# Fitting a minibinder to a Devosia glyoxalase family protein

The starting design is a 71-residue minibinder that lays its second helix and two strands against a helical patch of its target, a glyoxalase family protein from Devosia. Binding was never measured here; every structure and outcome is a computed prediction.

Target sequence: MILHVEIAATDLDRAMTFYRAVFGVAFAQPIDLHESRMAYAEGAMEGASWALCQGEVYVPTQNGTILYFAVDDIDAVLSRAETLGSAVLFPKTTLADGSHVAEIGDSEGNRIALQTRG

Starting design: SDEALQKVKDGEILEEKTVKNNLVIIYRDKDGKDRIVLFKIKDGEPVFVFDDEGPYEELKEEFENLIKMLQ

Here is the predicted structure of the unmutated complex.
């Protein structure tokens, strides 16, 4: 039932570079909406969209909603994030269903999560 | 990693910079397409981290952003 997700960025171009490098996300050409810049992610998020957004209302935080990014190889993703300076905010942990989870800071200061399938 | 390094060797390097133990390269592949690649130097060996493709102007911006993040 979620139709759209927006991730706050203070530097949209830096954020796009981070998400490309760490998760392999492709982005459409950024668009300007009068007071904001937005880069829509391309690829499958069936029935929903998400974008990186820069503008006055978009303030990165570690104290808000936590988005879980599906990853195939969580160690590889963590390694790429660490290379780009991310902190590990919640260490790699195996859940009861066999999936692995972790939380990191993105380039903008958001807390985001990684999860494999269980 | 060997495959990514060979692609660079078969092409033409357009931009190259090392920051700490990280090597960032923009190159034109043998088919004439512009690409960016990041290697981490580990025990003297380049280890593949990330690559991307796109228009040169966008890759230049990505190159500068990677350099800033790797500082």
């Amino acid at each position: 039932m979620i139709l759209h997700v927006e991730i706050a960025a203070t530097d949209l171009d830096r954020a796009m570079t981070f998400y490309r490098a760490v998760f392999g996300v492709a982005f459409a050409q950024p668009i300007d909406l009068h007071e904001s810049r937005m880069a829509y992610a391309e690829g499958a998020m069936e029935g929903a969209s998400w974008a990186l957004c820069q503008g006055e209302v978009y303030v990165p935080t570690q104290n808000g909603t936590i988005l879980y990014f599906a990853v195939d190889d969580i160690d590889a993703v963590l390694s790429r994030a660490e290379t780009l300076g991310s902190a590990v905010l919640f260490p790699k942990t195996t859940l009861a269903d066999g999936s692995h989870v972790a939380e990191i800071g993105d380039s903008e200061g958001n807390r985001i999560a990684l999860q494999t399938r269980g | 990693s060997d495959e990514a390094l060979q692609k660079v060797k078969d092409g033409e390097i357009l931009e190259e910079k090392t920051v700490k133990n990280n090597l960032v390269i923009i190159y034109r592949d043998k088919d004439g397409k512009d690409r960016i690649v990041l290697f981490k130097i580990k025990d003297g060996e380049p280890v593949f981290v990330f690559d991307d493709e796109g228009p040169y102007e966008e890759l230049k911006e990505e190159f500068e952003n990677l350099i800033k993040m790797l500082q």

On the binder's helix 2, E62, N65, L66 and M69 surround target T17, with N65 making a hydrogen bond. M69 also reaches target R14 and L84, L70 meets target T83, and E61 sits near the similarly charged target D13.

On the binder's strand 3, K40 hydrogen-bonds to target T83. Along strand 4, V49 leans on target R80, F50 covers target R20 and A21, and D52 forms a salt bridge with R20.

Each mutant makes substitutions in the running best, which is initially this design.

## 1. N65->D

Problem: Say whether N65->D is predicted to hurt or help binding to the target.

Solution: Neither, so the substitution is not kept. Like asparagine, aspartate at this helix 2 position rests against target T17 and hydrogen-bonds to it. It also touches target D13. The two side chains are similar in size and both accept hydrogen bonds, which may explain the tie.

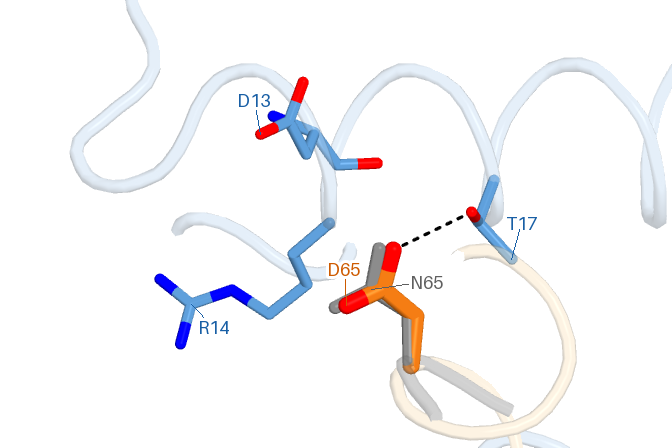
N65->D beside target D13, R14 and T17, with the old side chain gray, the new one orange and target residues blue. In every panel, a dashed line is a polar contact in that particular model; a bond that most other predictions lack is treated as absent in the text.

## 2. V49->Y, D52->W, E62->L

Problem: Assume V49->Y, D52->W and E62->L are introduced. Is binding predicted to drop?

Solution: Yes, it is predicted to drop. On strand 4, Y49 keeps contact with target R80, reaches T83 and hydrogen-bonds to S79. W52 trades the salt bridge for packing against target R20 and A21, while L62 on helix 2 touches R20 as well as T17. Elsewhere, binder K40 loses its packing against T83, and F50 loses R20. New contacts alone do not make a better design, though no single substitution can be blamed.

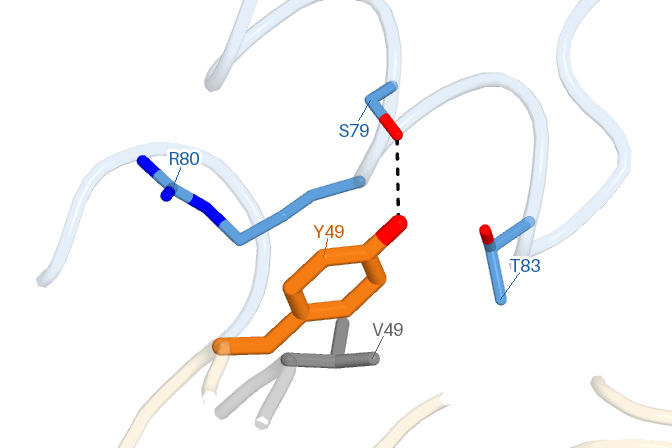
V49->Y with target S79, R80 and T83.

## 3. V49->D, E58->Y, E61->R

Problem: Would V49->D, E58->Y and E61->R hurt how this binder sticks to the target?

Solution: Yes, they are predicted to hurt. D49 still lies against target R80. On helix 2, position 58 goes from grazing target Q29 to hydrogen-bonding with R20, and R61 removes the like-charge pairing with target D13 but hardly reaches it. Binder F50 loses its R20 contact. Several of these changes look favorable, so the contacts do not clearly explain the decline.

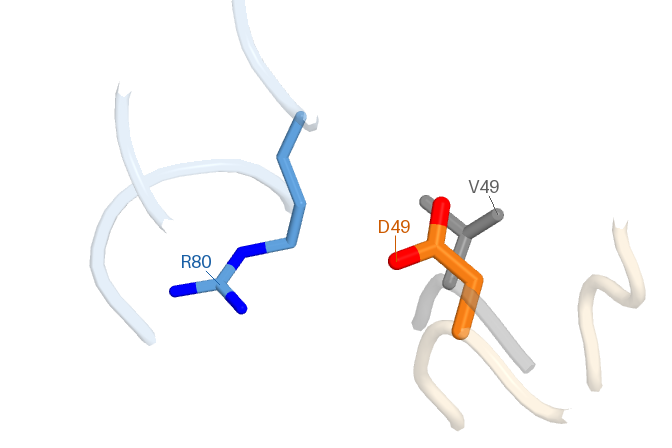
V49->D with target R80.

## 4. K40->I

Problem: Say whether K40->I is expected to hurt or help binding.

Solution: It is expected to hurt. The strand 3 lysine lies against target T83 and hydrogen-bonds to it; with isoleucine, the binder cannot be placed reliably. This is a lone substitution, which suggests that lysine's reach or its polar tip matters.

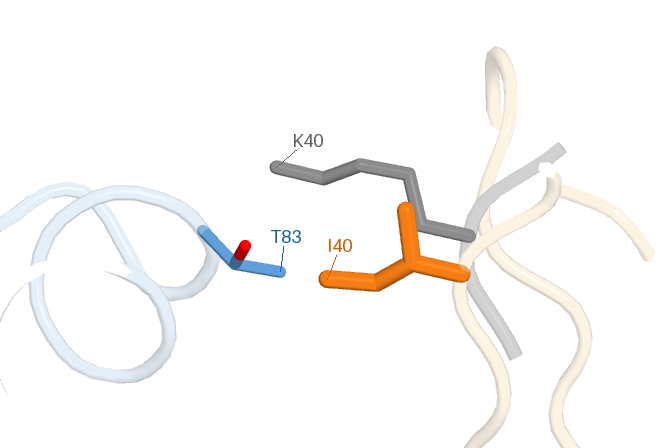
K40->I with target T83.

## 5. L66->G

Problem: Assume L66->G is introduced. Is binding predicted to drop?

Solution: Yes, it is predicted to drop sharply. L66 presses against target T17 from helix 2, and without it no dependable binding arrangement emerges. Glycine removes the whole side chain and tends to destabilize helices, so both the packing and its support may suffer.

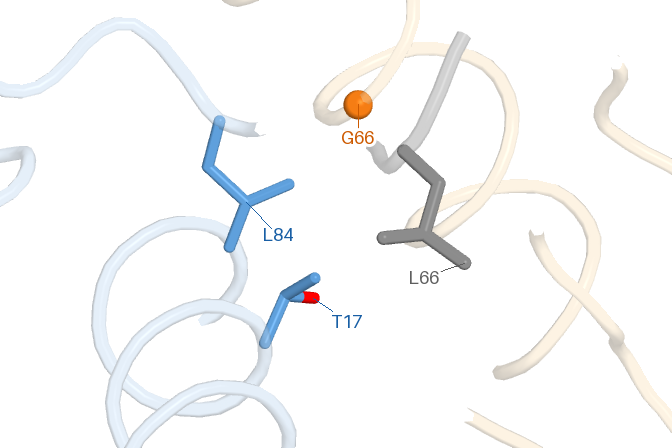
L66->G with target T17 and L84.

## 6. F50->Y, D52->Q, N65->F

Problem: Would F50->Y, D52->Q and N65->F weaken the binder's hold?

Solution: Yes, the predicted loss is large. The original residues cover target R20 and A21, pair with R20's charge and hydrogen-bond to T17, respectively. The mutant's placement is uncertain, so its contacts are unknown. F65 cannot make a side-chain hydrogen bond, but the added hydroxyl at 50 or the change at 52 could also contribute.

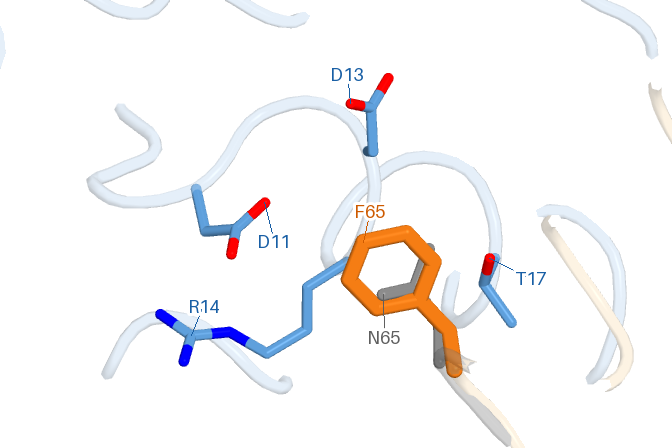
N65->F with target D11, D13, R14 and T17.

## 7. L38->Y, N65->R, L66->R

Problem: Say whether L38->Y, N65->R and L66->R hurt or help predicted binding.

Solution: They hurt badly in the prediction. L38 on strand 3 only skims target T83 and L84, while N65 and L66 sit directly against T17. The mutant has no convincing fit. Two long, charged arginines may be hard to accommodate around T17, especially near target R14, though their effect cannot be separated from the tyrosine's.

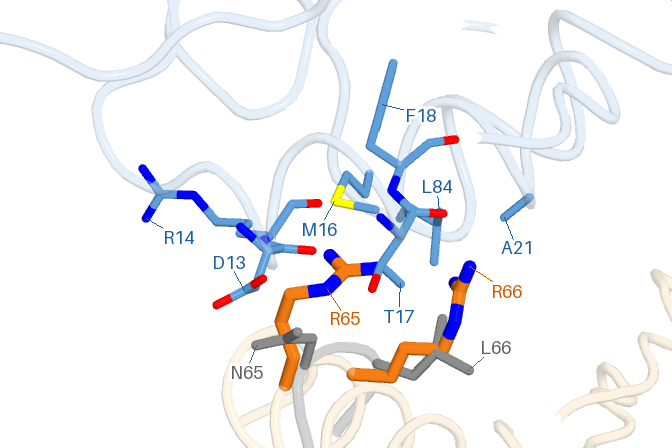
N65->R and L66->R overlaid on the earlier design's pose, with target residues including R14, T17 and L84.

## 8. L38->R, E62->F, M69->L

Problem: Suppose L38->R, E62->F and M69->L are made. Is binding predicted to fall?

Solution: Yes, it is predicted to fall steeply. Before the change, L38 is a marginal contact, E62 meets target T17, and M69 spans target R14, T17 and L84. Afterward, the complex is too uncertain to read. Branched leucine may lack methionine's reach, but the new charge at 38 and ring at 62 are also suspects.

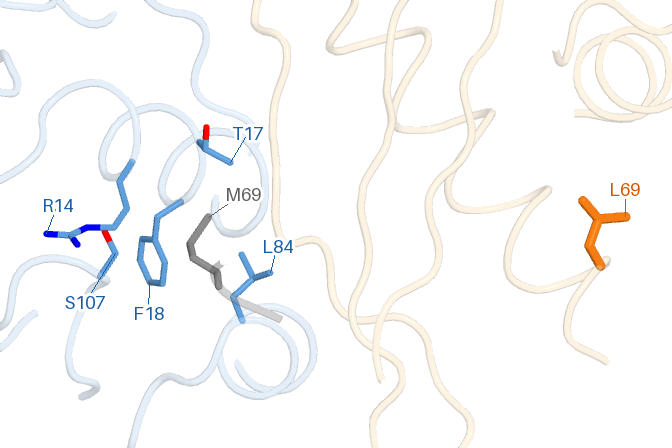
M69->L overlaid on the earlier design's pose, with target R14, T17, F18, L84 and S107.

## 9. V49->Q, M69->E, L70->Y

Problem: Would V49->Q, M69->E and L70->Y hurt how the binder sticks?

Solution: Yes, they are predicted to hurt a great deal. All three replace nonpolar contacts: V49 with target R80, M69 with R14, T17 and L84, and L70 with T83. No trustworthy new contacts emerge. Partly burying a charge at 69 is one plausible cost, although this mutant does not isolate it.

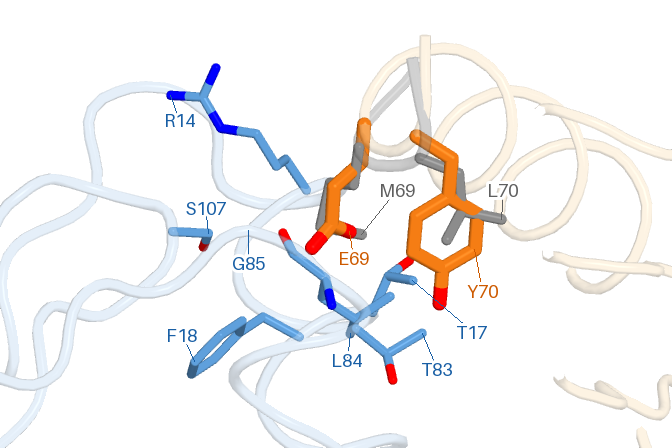
M69->E and L70->Y overlaid on the earlier design's pose, with target residues including R14, T17, T83 and L84.

## 10. L38->R, V49->A, E61->Q

Problem: Say whether L38->R, V49->A and E61->Q should hurt or help binding.

Solution: They hurt predicted binding severely. Q61 removes a negative charge near target D13, A49 offers less surface to target R80, and R38 puts a charge where leucine brushes T83 and L84. The binder finds no reliable seat. Both mutants containing R38 fare very poorly, but each carries other substitutions.

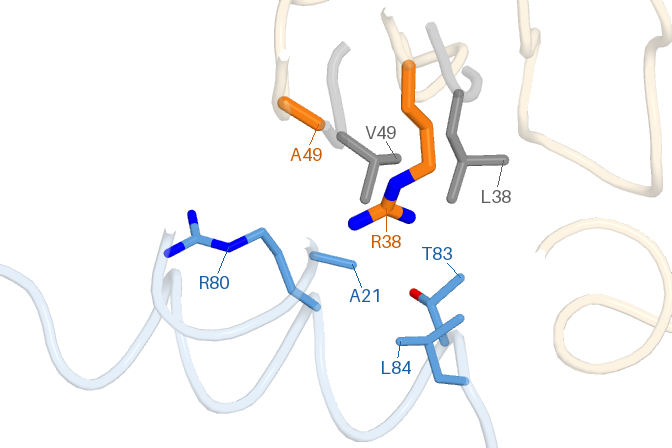
L38->R and V49->A with target A21, R80, T83 and L84.

## 11. K40->R, F50->W, E62->Q

Problem: Assume K40->R, F50->W and E62->Q are introduced. Is binding predicted to drop?

Solution: Yes, a drop is predicted. These substitutions alter the contacts with target T83, with R20 and A21, and with T17, respectively. Each new side chain resembles the old one, yet the binding geometry becomes uncertain. Extra bulk on the strands or the lost charge at 62 could be responsible.

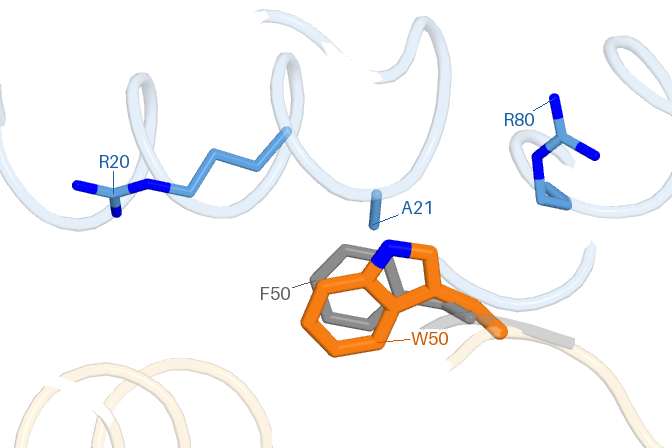
F50->W with target R20, A21 and R80.

## 12. F50->K

Problem: Would F50->K hurt how this binder sticks to the target?

Solution: Yes, it is predicted to hurt greatly. The strand 4 phenylalanine covers target R20 and A21, and swapping it for lysine is enough to leave the binder without a clear position. Lysine probably makes a poor cover for alanine's methyl group, and it brings a positive charge close to an arginine.

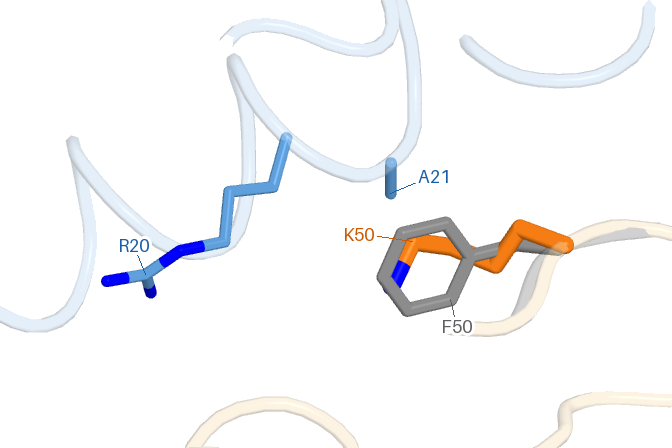
F50->K overlaid on the earlier design's pose, with target R20 and A21.

## 13. N22->S, L38->V, F50->M

Problem: Say whether N22->S, L38->V and F50->M are predicted to hurt or help.

Solution: They are predicted to hurt. Binder position 22, on strand 2, grazes target T83 either way. V38 loses leucine's light touch on T83 and L84, and M50 keeps target A21 but not R20. Binder K40 also loses its hydrogen bond and packing with T83. That knock-on loss may matter, given the result of K40->I.

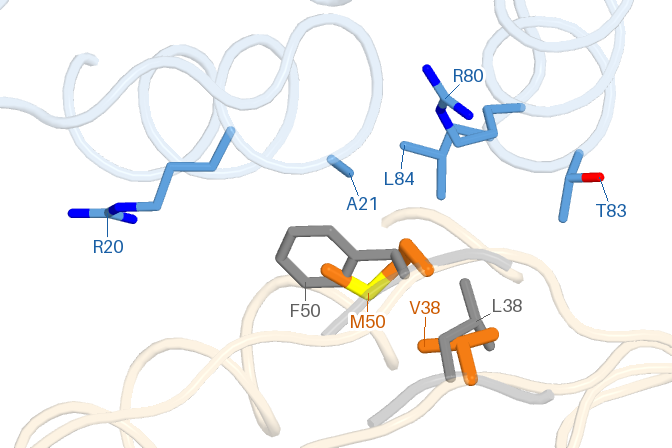
F50->M and L38->V with target R20, A21, R80, T83 and L84.

## 14. V49->G, F50->S, L70->N

Problem: Suppose V49->G, F50->S and L70->N are made. Is binding predicted to fall?

Solution: Yes, the predicted fall is large. The nonpolar side chains facing target R80, R20, A21 and T83 give way to small or polar residues, and no credible complex results. Lost hydrophobic packing is a likely cause, and glycine may also loosen strand 4.

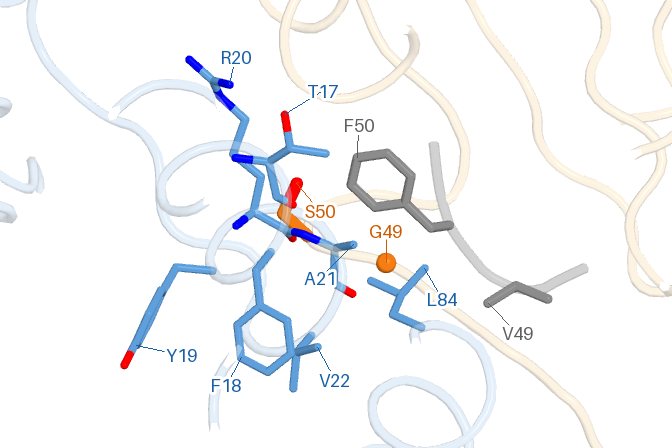
F50->S and V49->G overlaid on the earlier design's pose, with target residues including R20, A21 and L84.

## 15. E62->D

Problem: Would E62->D weaken the binder's hold?

Solution: No, it is actually predicted to help, and this mutant becomes the running best. Glutamate on helix 2 simply rests against target T17. Aspartate keeps that contact and adds a hydrogen bond to T17 and a salt bridge with target R20, although binder F50 loses touch with R20. One methylene shorter, it appears to hold the same charge where both partners can use it.

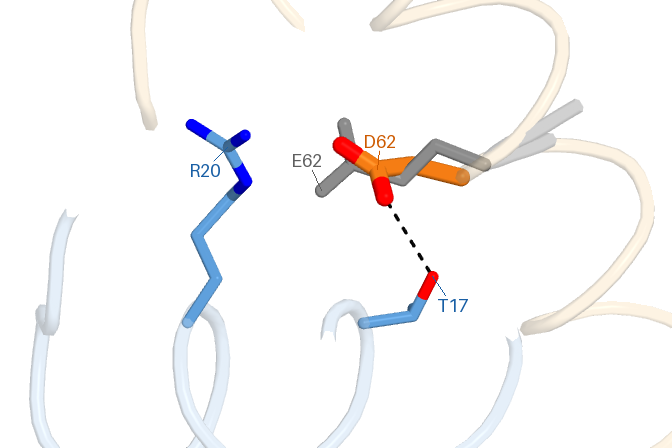
E62->D with target T17 and R20.

## 16. K7->R, D52->Y, E61->L

Problem: With D62 in place, say whether K7->R, D52->Y and E61->L hurt or help predicted binding.

Solution: They help predicted binding greatly, and all three join the running best. Y52 exchanges the salt bridge for packing against target R20 and A21. L61 keeps contact with target D13 without the like charge. Position 7, on helix 1, has no stable target contact before or after. Elsewhere, binder L38 settles against target T83, V49 gains a backbone hydrogen bond to target R80, and F50 reaches R80.

Less repulsion and broader packing plausibly work together, but no substitution earns the credit alone. W52 makes similar contacts in mutant 2, which declines; one difference is that D62 now supplies a salt bridge to R20.

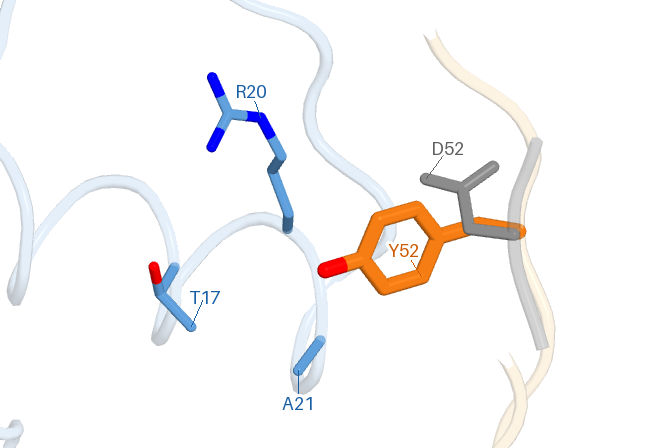
D52->Y with target T17, R20 and A21.

## 17. F50->I, Y52->E, L61->Y

Problem: Assume F50->I, Y52->E and L61->Y are introduced. Is binding predicted to drop?

Solution: Yes, it is predicted to drop sharply, so the running best stands. I50 still meets target A21 and R80, but E52 loses A21 and scarcely reaches R20. Y61 leaves target D13 and only brushes T17, and binder V49 loses its backbone hydrogen bond to R80. Thinner packing may explain the combined loss; glutamate's opposite charge does not secure a salt bridge with R20.

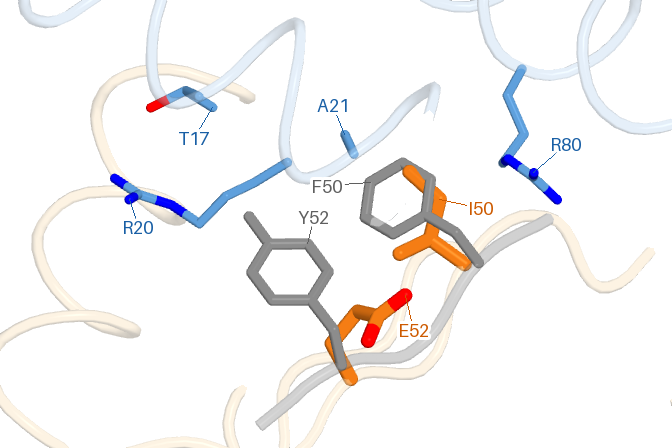
F50->I and Y52->E with target T17, R20, A21 and R80.

## What this target wants

The overall best is mutant 16, which carries K7->R, D52->Y, E61->L and E62->D. Its interface is modelled with confidence, and it is predicted to bind far better than the start.

Final design: SDEALQRVKDGEILEEKTVKNNLVIIYRDKDGKDRIVLFKIKDGEPVFVFDYEGPYEELKLDFENLIKMLQ

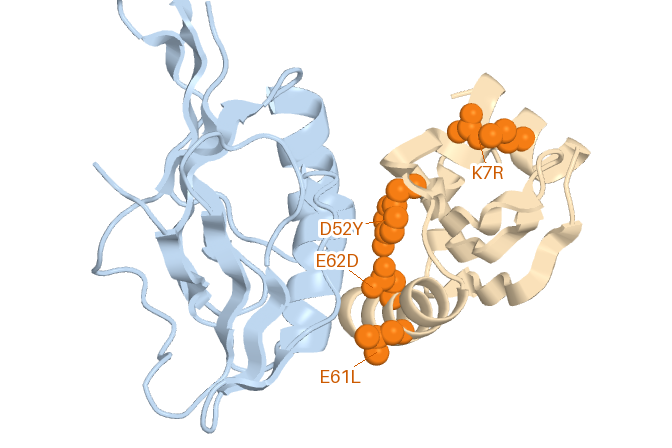
The final complex, with the target pale blue, the binder pale orange and side chains that differ from the start as orange spheres.

On helix 2, the predictions favor nonpolar L66 and M69 against target T17 and L84, with L70 beside T83. Short polar side chains supply the hydrogen bonds to T17: aspartate at 62, and asparagine or aspartate at 65. In the best design, D62 and E58 both form salt bridges with target R20, and an uncharged leucine at 61 faces target D13.

On the strands, they favor K40 reaching target T83, with L38 alongside, and a run of V49, F50 and Y52 covering target R80, A21 and R20.

The clearest things to avoid, each tested alone, are glycine at 66, lysine at 50 and isoleucine at 40. The combined mutants more tentatively warn against charges at 38 and 69, bulky residues at 65, and stripping the nonpolar and aromatic side chains from strand 4.